Substitutions in an antibody Fv against an Mrr-like N-terminal domain

A protein surface that mixes charged and nonpolar groups poses a chemical problem: a binder must cover the nonpolar parts without stripping water from charges that it cannot pair. The site considered here belongs to a restriction system Mrr-like N-terminal domain-containing protein from Chloroflexota. It includes a helix bearing lysine, glutamate and tyrosine, and a neighboring loop rich in glutamate and proline.

Target sequence: MKLSKVHEYILQALIDGATLKAHRYLDGTKSYKLHPLEGPAEPVERETVDYLKKHRLIKSNMKFPAATYLLTEEGKQATASVAEPGTMPLSARIPSQDTPN

Starting Fv: VH: EVQLVQSGAEVKKPGSSVKVSCKASGYTFRYVDIHWVRQAPGQGLEWIGEIDLDDGSTKYNQKFKDRATLTVDKSTSTAYMELSSLRSEDTAVYYCARPYPASDLYYFAVWGQGTLVTVSS VL: DIQMTQSPSSVSASVGDRVTITCKASQSISSNLAWYQQKPGKSPKLLIYKGGNLDSGVPSRFSDSGSGTDFTLTISSLQPEDFATYFCQQYDSLPFTFGGGTKVEIK

Backbone model:
Amino acid sequence: MKLSKVHEYILQALIDGATLKAHRYLDGTKSYKLHPLEGPAEPVERETVDYLKKHRLIKSNMKFPAATYLLTEEGKQATASVAEPGTMPLSARIPSQDTPN
Amino acid sequence: EVQLVQSGAEVKKPGSSVKVSCKASGYTFRYVDIHWVRQAPGQGLEWIGEIDLDDGSTKYNQKFKDRATLTVDKSTSTAYMELSSLRSEDTAVYYCARPYPASDLYYFAVWGQGTLVTVSS
Amino acid sequence: DIQMTQSPSSVSASVGDRVTITCKASQSISSNLAWYQQKPGKSPKLLIYKGGNLDSGVPSRFSDSGSGTDFTLTISSLQPEDFATYFCQQYDSLPFTFGGGTKVEIK
Repeated sequence: MKLSKVHEYILQALIDGATLKAHRYLDGTKSYKLHPLEGPAEPVERETVDYLKKHRLIKSNMKFPAATYLLTEEGKQATASVAEPGTMPLSARIPSQDTPN
Repeated sequence: EVQLVQSGAEVKKPGSSVKVSCKASGYTFRYVDIHWVRQAPGQGLEWIGEIDLDDGSTKYNQKFKDRATLTVDKSTSTAYMELSSLRSEDTAVYYCARPYPASDLYYFAVWGQGTLVTVSS
Repeated sequence: DIQMTQSPSSVSASVGDRVTITCKASQSISSNLAWYQQKPGKSPKLLIYKGGNLDSGVPSRFSDSGSGTDFTLTISSLQPEDFATYFCQQYDSLPFTFGGGTKVEIK
């Protein structure tokens, strides 16, 4: 499978402790947002979530009305396989430069 | 969490060049595309181009292709926009901006503070 | 290039008024339109993207409608902090282009 930069960003953010949530509205629509530990939530396209699910890199906790998507073991391994220089787990990064305050 | 901090205002003569910097801060540097947009005084916004901070690939508005050069210094997480052969109508505030990395769409969520470039004889 | 024609160029309004701003694309852009607010001396601020999605922290009095070529931004009850200039932007095709702006002024 091929991962785009958007896919890699989301998987790495999840490794770093971000939360990917879906919220289902009464009209049946869903919105997807990536919630980093710090900073504003970022919208995620349904097609991007569908791709990550299709390749079993994430799975839903199946909660209503707001599901959380969790990394699978395959998702963790996919980031390790395609990791670029300078992309490291948060615990290995230089501190304070990665937080807004 | 990503902030965009631009270089200070510049006053230039016609025919010269200007180089504006935009420093991106944050852990997600490799996933950030920087766009450049300008605004003449009292006018609307005009897209100049974009640069991928990871691989340096660029796309330009054809209006600026022959005069604008976008570059990146990965070691400092800094994008640059150089505009050559300056004319008085190039007087504008120059912004760098980026979309949400997770959205894969080109609406701009984060903007630099702007750099005023004044071209006068 | 896709031309974005924004109207009116300015509007005088009072607090509590409903304000409607239109943006016309020279060809279909589906729902690939964003709206920005800009106050004097400040950078643009994203309000709405992808046909009706409010950016985080944007008050619910802001809404948009439309698809294809005709789009409308509505402020349902104008507040003092809403006096600003508003721009639409298409991101359907390169080069990305903006409307000429609408200045909302206090009456």

All structures and effects on binding are computed rather than measured, and they may be mistaken. Numbering runs sequentially along each chain, with binder residues labeled VH or VL. Each step modifies the incumbent, the best design so far.

Initially, VH Y31 in CDR-H1 lies against K5, E8 and Y9 of the target helix, flanked by salt bridges. In CDR-H3, VH Y100 and L105 meet the target loop, while VH A102 reaches both helix and loop.

Step 1, VH R30H+Y100I, is predicted to be strongly deleterious. In the incumbent, VH R30 forms a salt bridge with target E8, and the VH Y100 ring rests on target E42 and P43. The variant cannot be placed reliably on the target, so its contacts are unknown, and neither substitution can be blamed alone.

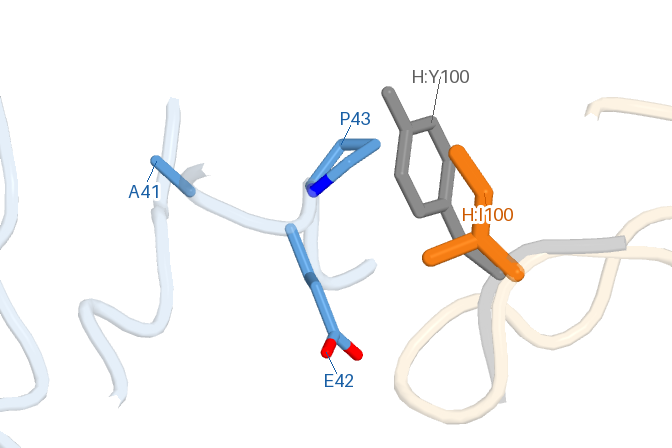
VH Y100I, with the old side chain in gray, the new one in orange, and target A41, E42 and P43 in blue. The close-ups each come from a single predicted structure, whose polar contacts are dashed; only those that persist from model to model count as bonds in the text.

In step 2, VH T28N+Y100D, predicted affinity decreases sharply. The original VH T28 lies against target Y9, but the variant yields no dependable complex for comparison. Aspartate at VH 100 plausibly costs ring packing and brings a negative charge toward target E42.

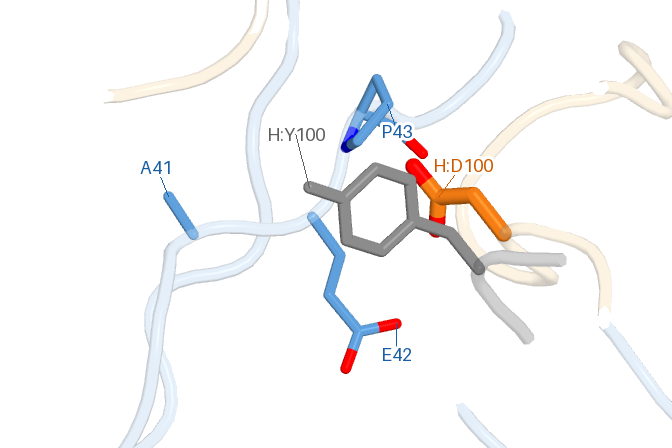
VH Y100D, overlaid on the earlier design's pose, with target A41, E42 and P43.

Step 3, VH R30K+D52A, is predicted to be neutral. Salt bridges from VH R30 to target E8 and from VH D52 in CDR-H2 to target K5 disappear, and both new residues only graze K5. These ion pairs seem dispensable, perhaps because water solvates the charges about as well. The starting design remains the incumbent.

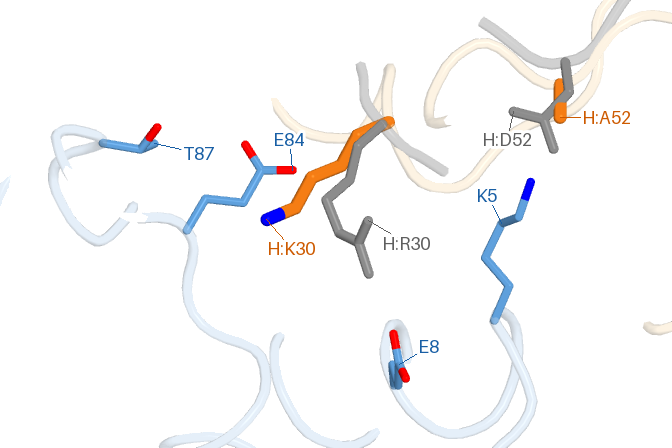
VH R30K+D52A with target K5, E8, E84 and T87.

With VH L105Y in step 4, predicted affinity is lower. Tyrosine meets target E45 as leucine does, but the binder shifts, losing contacts with target V6 and Y9 and the hydrogen bond from the VH A102 backbone to target E42. A rigid ring may be hard to accommodate here.

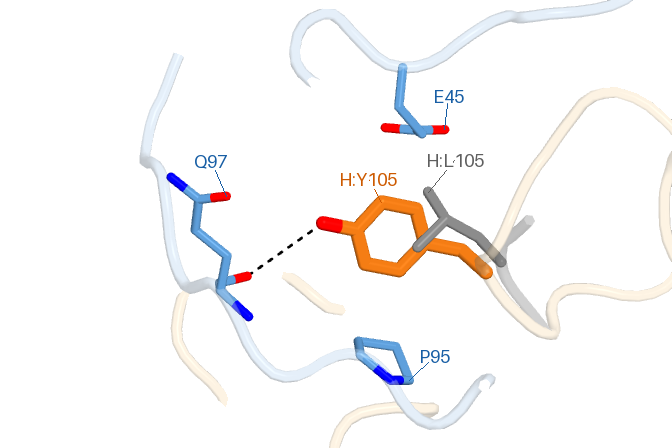
VH L105Y, with the old binder overlaid on the new pose, beside target E45, P95 and Q97.

Step 5, VH T28N+Y107L, is predicted to be beneficial. VH 28 loses its steady contact with target Y9, while VH 107 in CDR-H3 only brushes target P43 before and after. The gain may be indirect: VH Y100 and VL S56 now reach target P40, and the serine hydrogen bonds to the backbone of target A41. Both substitutions are carried forward.

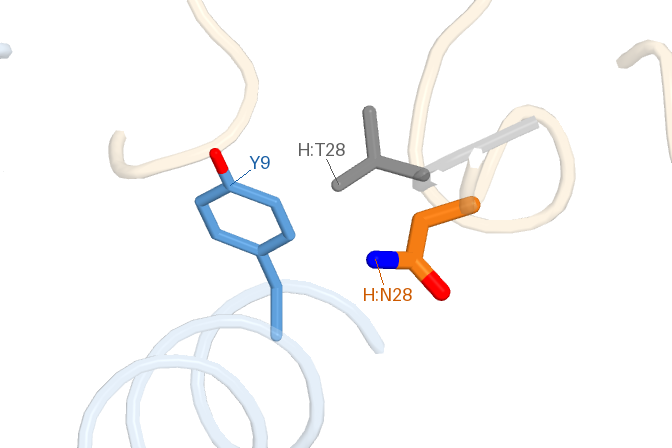
VH T28N with target Y9.

In step 6, VH F29L+D52P, predicted affinity increases. Neither residue at VH 29 makes lasting contact with the target, and proline at VH 52 gives up the salt bridge to target K5. The binder repositions, and VH D33 pairs with that lysine instead. Reshaping of CDR-H1 and CDR-H2 is a possible cause, and the pair joins the incumbent with the credit undivided.

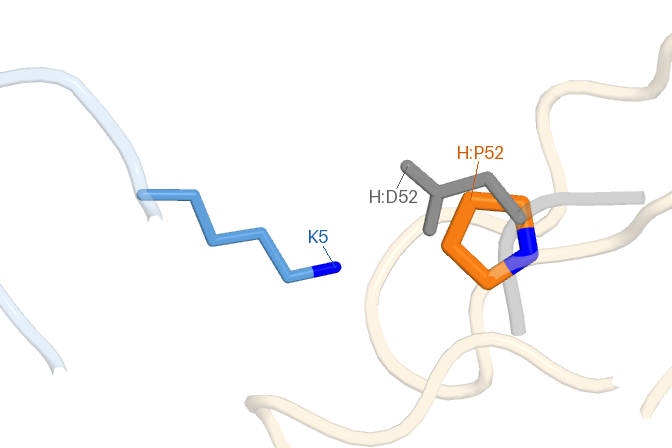
VH D52P with target K5.

Step 7, VH Y100G, brings a large decrease in predicted affinity. The tyrosine covers target P40, E42 and P43, and without it no reliable binding arrangement emerges. This single substitution isolates the position's importance. Aromatic rings stack well on proline, whereas glycine offers no such surface and may also loosen CDR-H3.

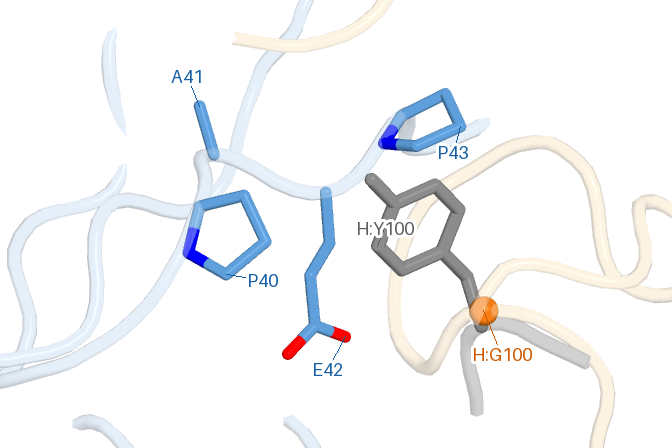
VH Y100G, overlaid on the earlier design's pose, with target P40, A41, E42 and P43.

For step 8, VH Y31N+L105K, predicted affinity is much lower. VH Y31 spans target K5, E8 and Y9, but asparagine reaches only K5, and the binder moves. The lysine at VH 105 still lies against target E45. Reduced coverage of the helix is a likely cause, although the paired change cannot establish it.

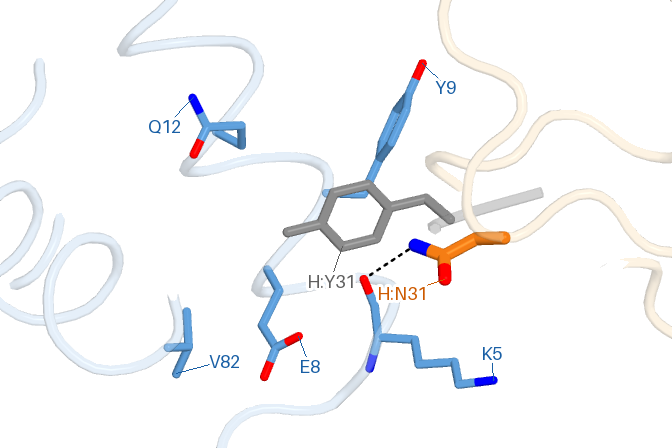
VH Y31N with target K5, E8, Y9, Q12 and V82.

Step 9 introduces VH P99K, and predicted affinity increases. The proline has no stable target contact, and the lysine merely skims target V6. Farther along CDR-H3, however, VH A102 gains target L34, and VH S103 meets target P43 and hydrogen bonds to E45, which loses its salt bridge with VL K50. Removing proline's backbone constraint may let CDR-H3 settle more closely. This variant becomes the incumbent.

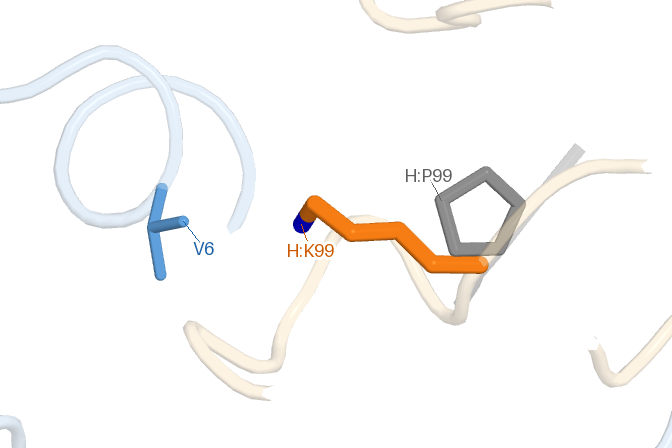
VH P99K with target V6.

Step 10, VH Y31T+S103D, is predicted to be highly deleterious. It removes the ring facing the helix and replaces the serine that bonds to target E45 with an acid. Lost packing and charge repulsion could both contribute, but there is no trustworthy model of this complex to examine.

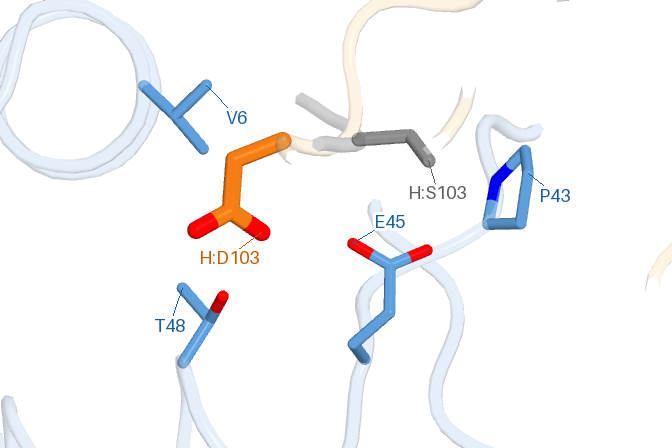
VH S103D, overlaid on the earlier design's pose, with target V6, P43, E45 and T48.

With VH Y100M in step 11, predicted affinity decreases. Methionine keeps the contact with target P43 but not E42, and the VH A102 backbone also loses its hydrogen bond to that glutamate. A flexible nonpolar chain apparently replaces only part of what the ring supplies.

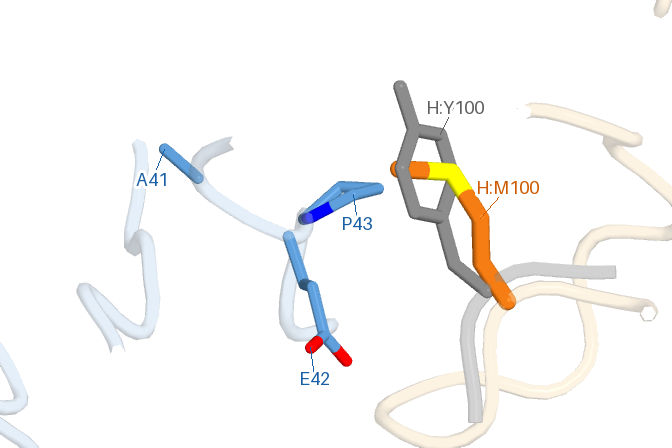
VH Y100M with target A41, E42 and P43.

Step 12, VH R30L, leaves predicted affinity essentially unchanged. The salt bridge to target E8 gives way to a glancing contact with target K5. As in step 3, the arginine appears to add little, and the incumbent stands.

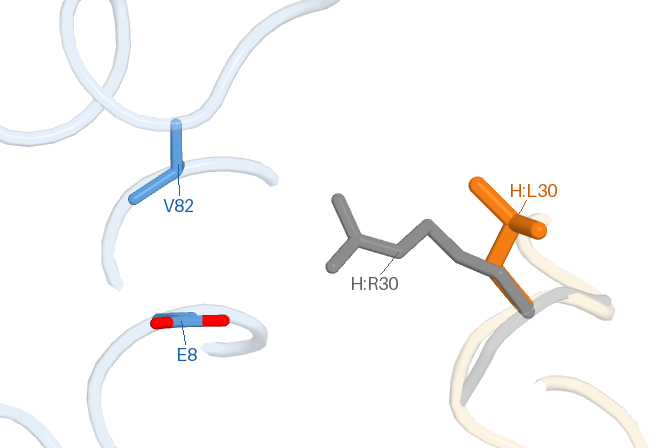
VH R30L with target E8 and V82.

Step 13, VH Y27F+Y31D, is predicted to be deleterious. VH 27 has no persistent target contact in either form. At VH 31, packing against the helix is replaced by a carboxylate close to target E8, and the binder shifts. Repulsion may therefore compound the loss of the ring.

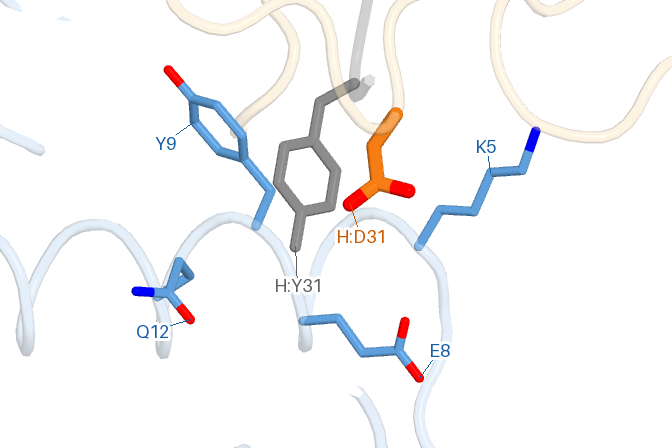
VH Y31D with target K5, E8, Y9 and Q12.

In step 14, VH A102W+L105A, predicted affinity is far lower. VH A102 nestles among target Y9, I10, L34 and E42. Tryptophan gains a hydrogen bond to the backbone of target P43 but loses I10, L34 and the bond to E42, while alanine at VH 105 no longer reaches target E45. The binder moves, and VH Y100 loses its hold on the target loop. Tryptophan is probably too large for this recess, though its effect is not isolated.

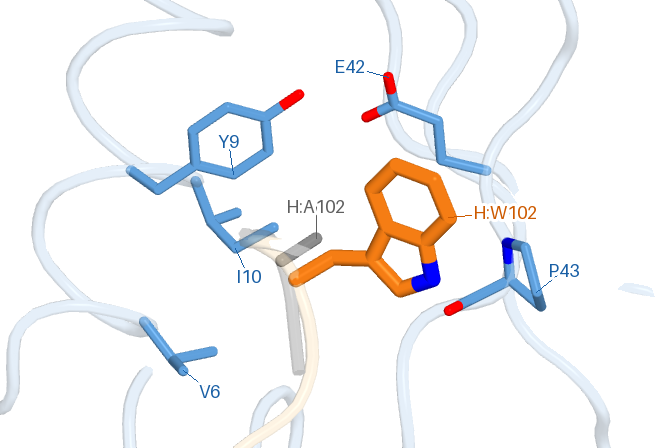
VH A102W, with the old binder overlaid on the new pose, beside target V6, Y9, I10, E42 and P43.

Step 15, the reversion VH L107Y, is predicted to be neutral. Leucine here has no steady target contact, and tyrosine touches target P43 only lightly. Leucine is retained, but it seems unnecessary in this background.

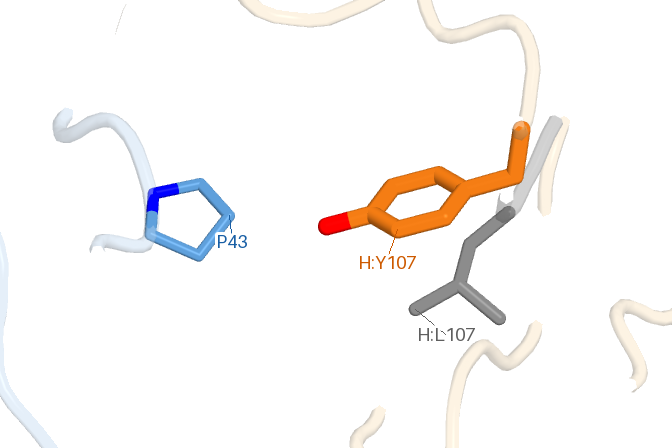
VH L107Y with target P43.

After step 16, VH N28T+V32G, predicted affinity is about the same. Either residue at VH 28 now rests against target Y9, and VH 32 stays out of contact. Target K5 loses its contacts with VH Y31 and D33 at no evident cost, which the structures do not explain. Neither substitution is kept.

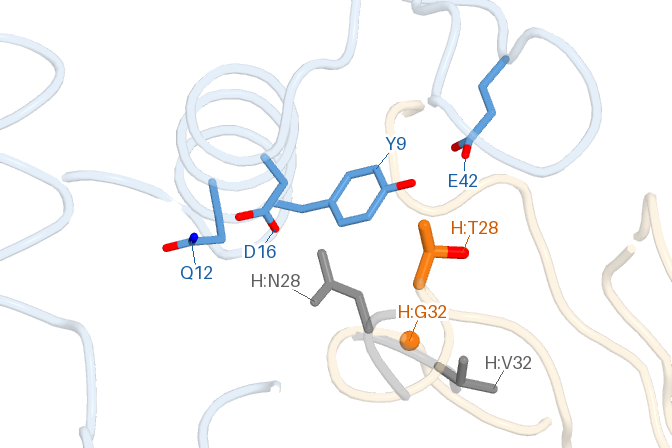
VH N28T+V32G with target Y9, Q12, D16 and E42.

Step 17, VH D104R, is predicted to be neutral. Aspartate hydrogen bonds to target T48 but sits near the like charge of target E45. Arginine removes both interactions, contacts target V6 and preserves the backbone hydrogen bond to E45. The gains and losses may cancel, and aspartate stays.

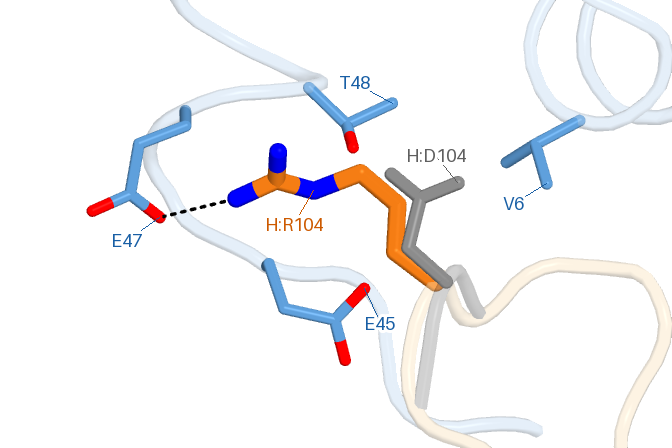
VH D104R with target V6, E45, E47 and T48.

With VH L105R in step 18, predicted affinity hardly changes. Arginine lies along target E45 as leucine does and adds a salt bridge to it. The cost of desolvating the two charges may offset their attraction, and the incumbent is retained.

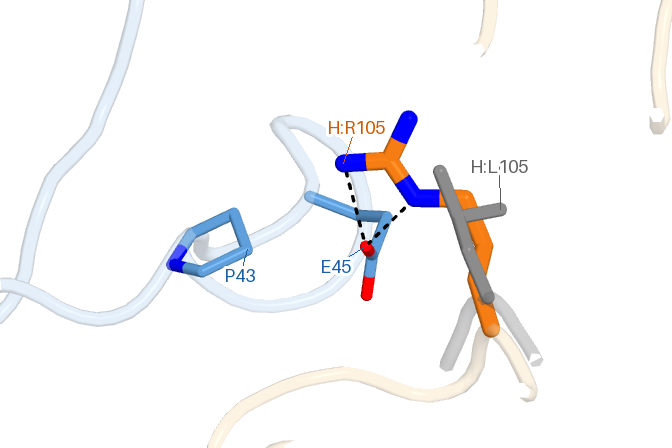
VH L105R with target P43 and E45.

The best design of the series is the incumbent from step 9, which carries VH T28N+F29L+D52P+P99K+Y107L and an unchanged VL. Its interface is modelled with confidence, and its predicted affinity is much higher than that of the start.

Final Fv: VH: EVQLVQSGAEVKKPGSSVKVSCKASGYNLRYVDIHWVRQAPGQGLEWIGEIPLDDGSTKYNQKFKDRATLTVDKSTSTAYMELSSLRSEDTAVYYCARKYPASDLYLFAVWGQGTLVTVSS VL: DIQMTQSPSSVSASVGDRVTITCKASQSISSNLAWYQQKPGKSPKLLIYKGGNLDSGVPSRFSDSGSGTDFTLTISSLQPEDFATYFCQQYDSLPFTFGGGTKVEIK

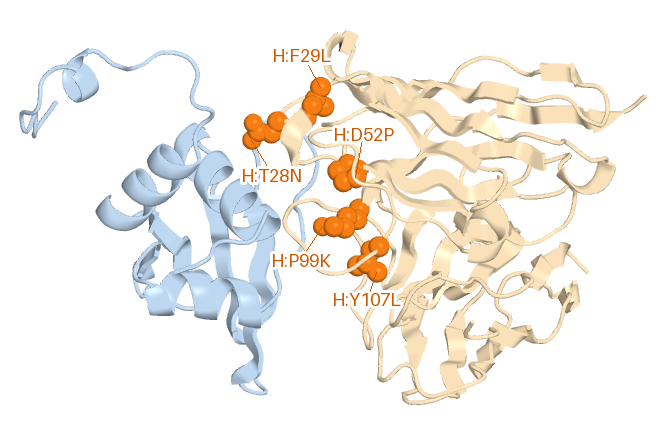
The final complex, with the target in pale blue, the binder in pale orange, and side chains that differ from the start as orange spheres.

Against this target, the predictions favor close fit over additional charge pairs. The clearest preference is for tyrosine at VH 100, against target E42 and P43. Paired substitutions also suggest keeping tyrosine at VH 31 across the helix, a small residue at VH 102 between helix and loop, and an uncharged hydrogen bond donor such as serine at VH 103 beside target E45. Lysine is favored over proline at VH 99, and VH L29 and P52 are favored as a pair, probably through loop shape.

VH 30 and 104 tolerate changes of charge, and VH 105 accepts leucine or arginine. The predictions argue against removing the ring at VH 31 or 100, introducing a bulky aromatic at VH 102 or 105, and placing acids at VH 31, 100 or 103, where they would face the target's glutamates.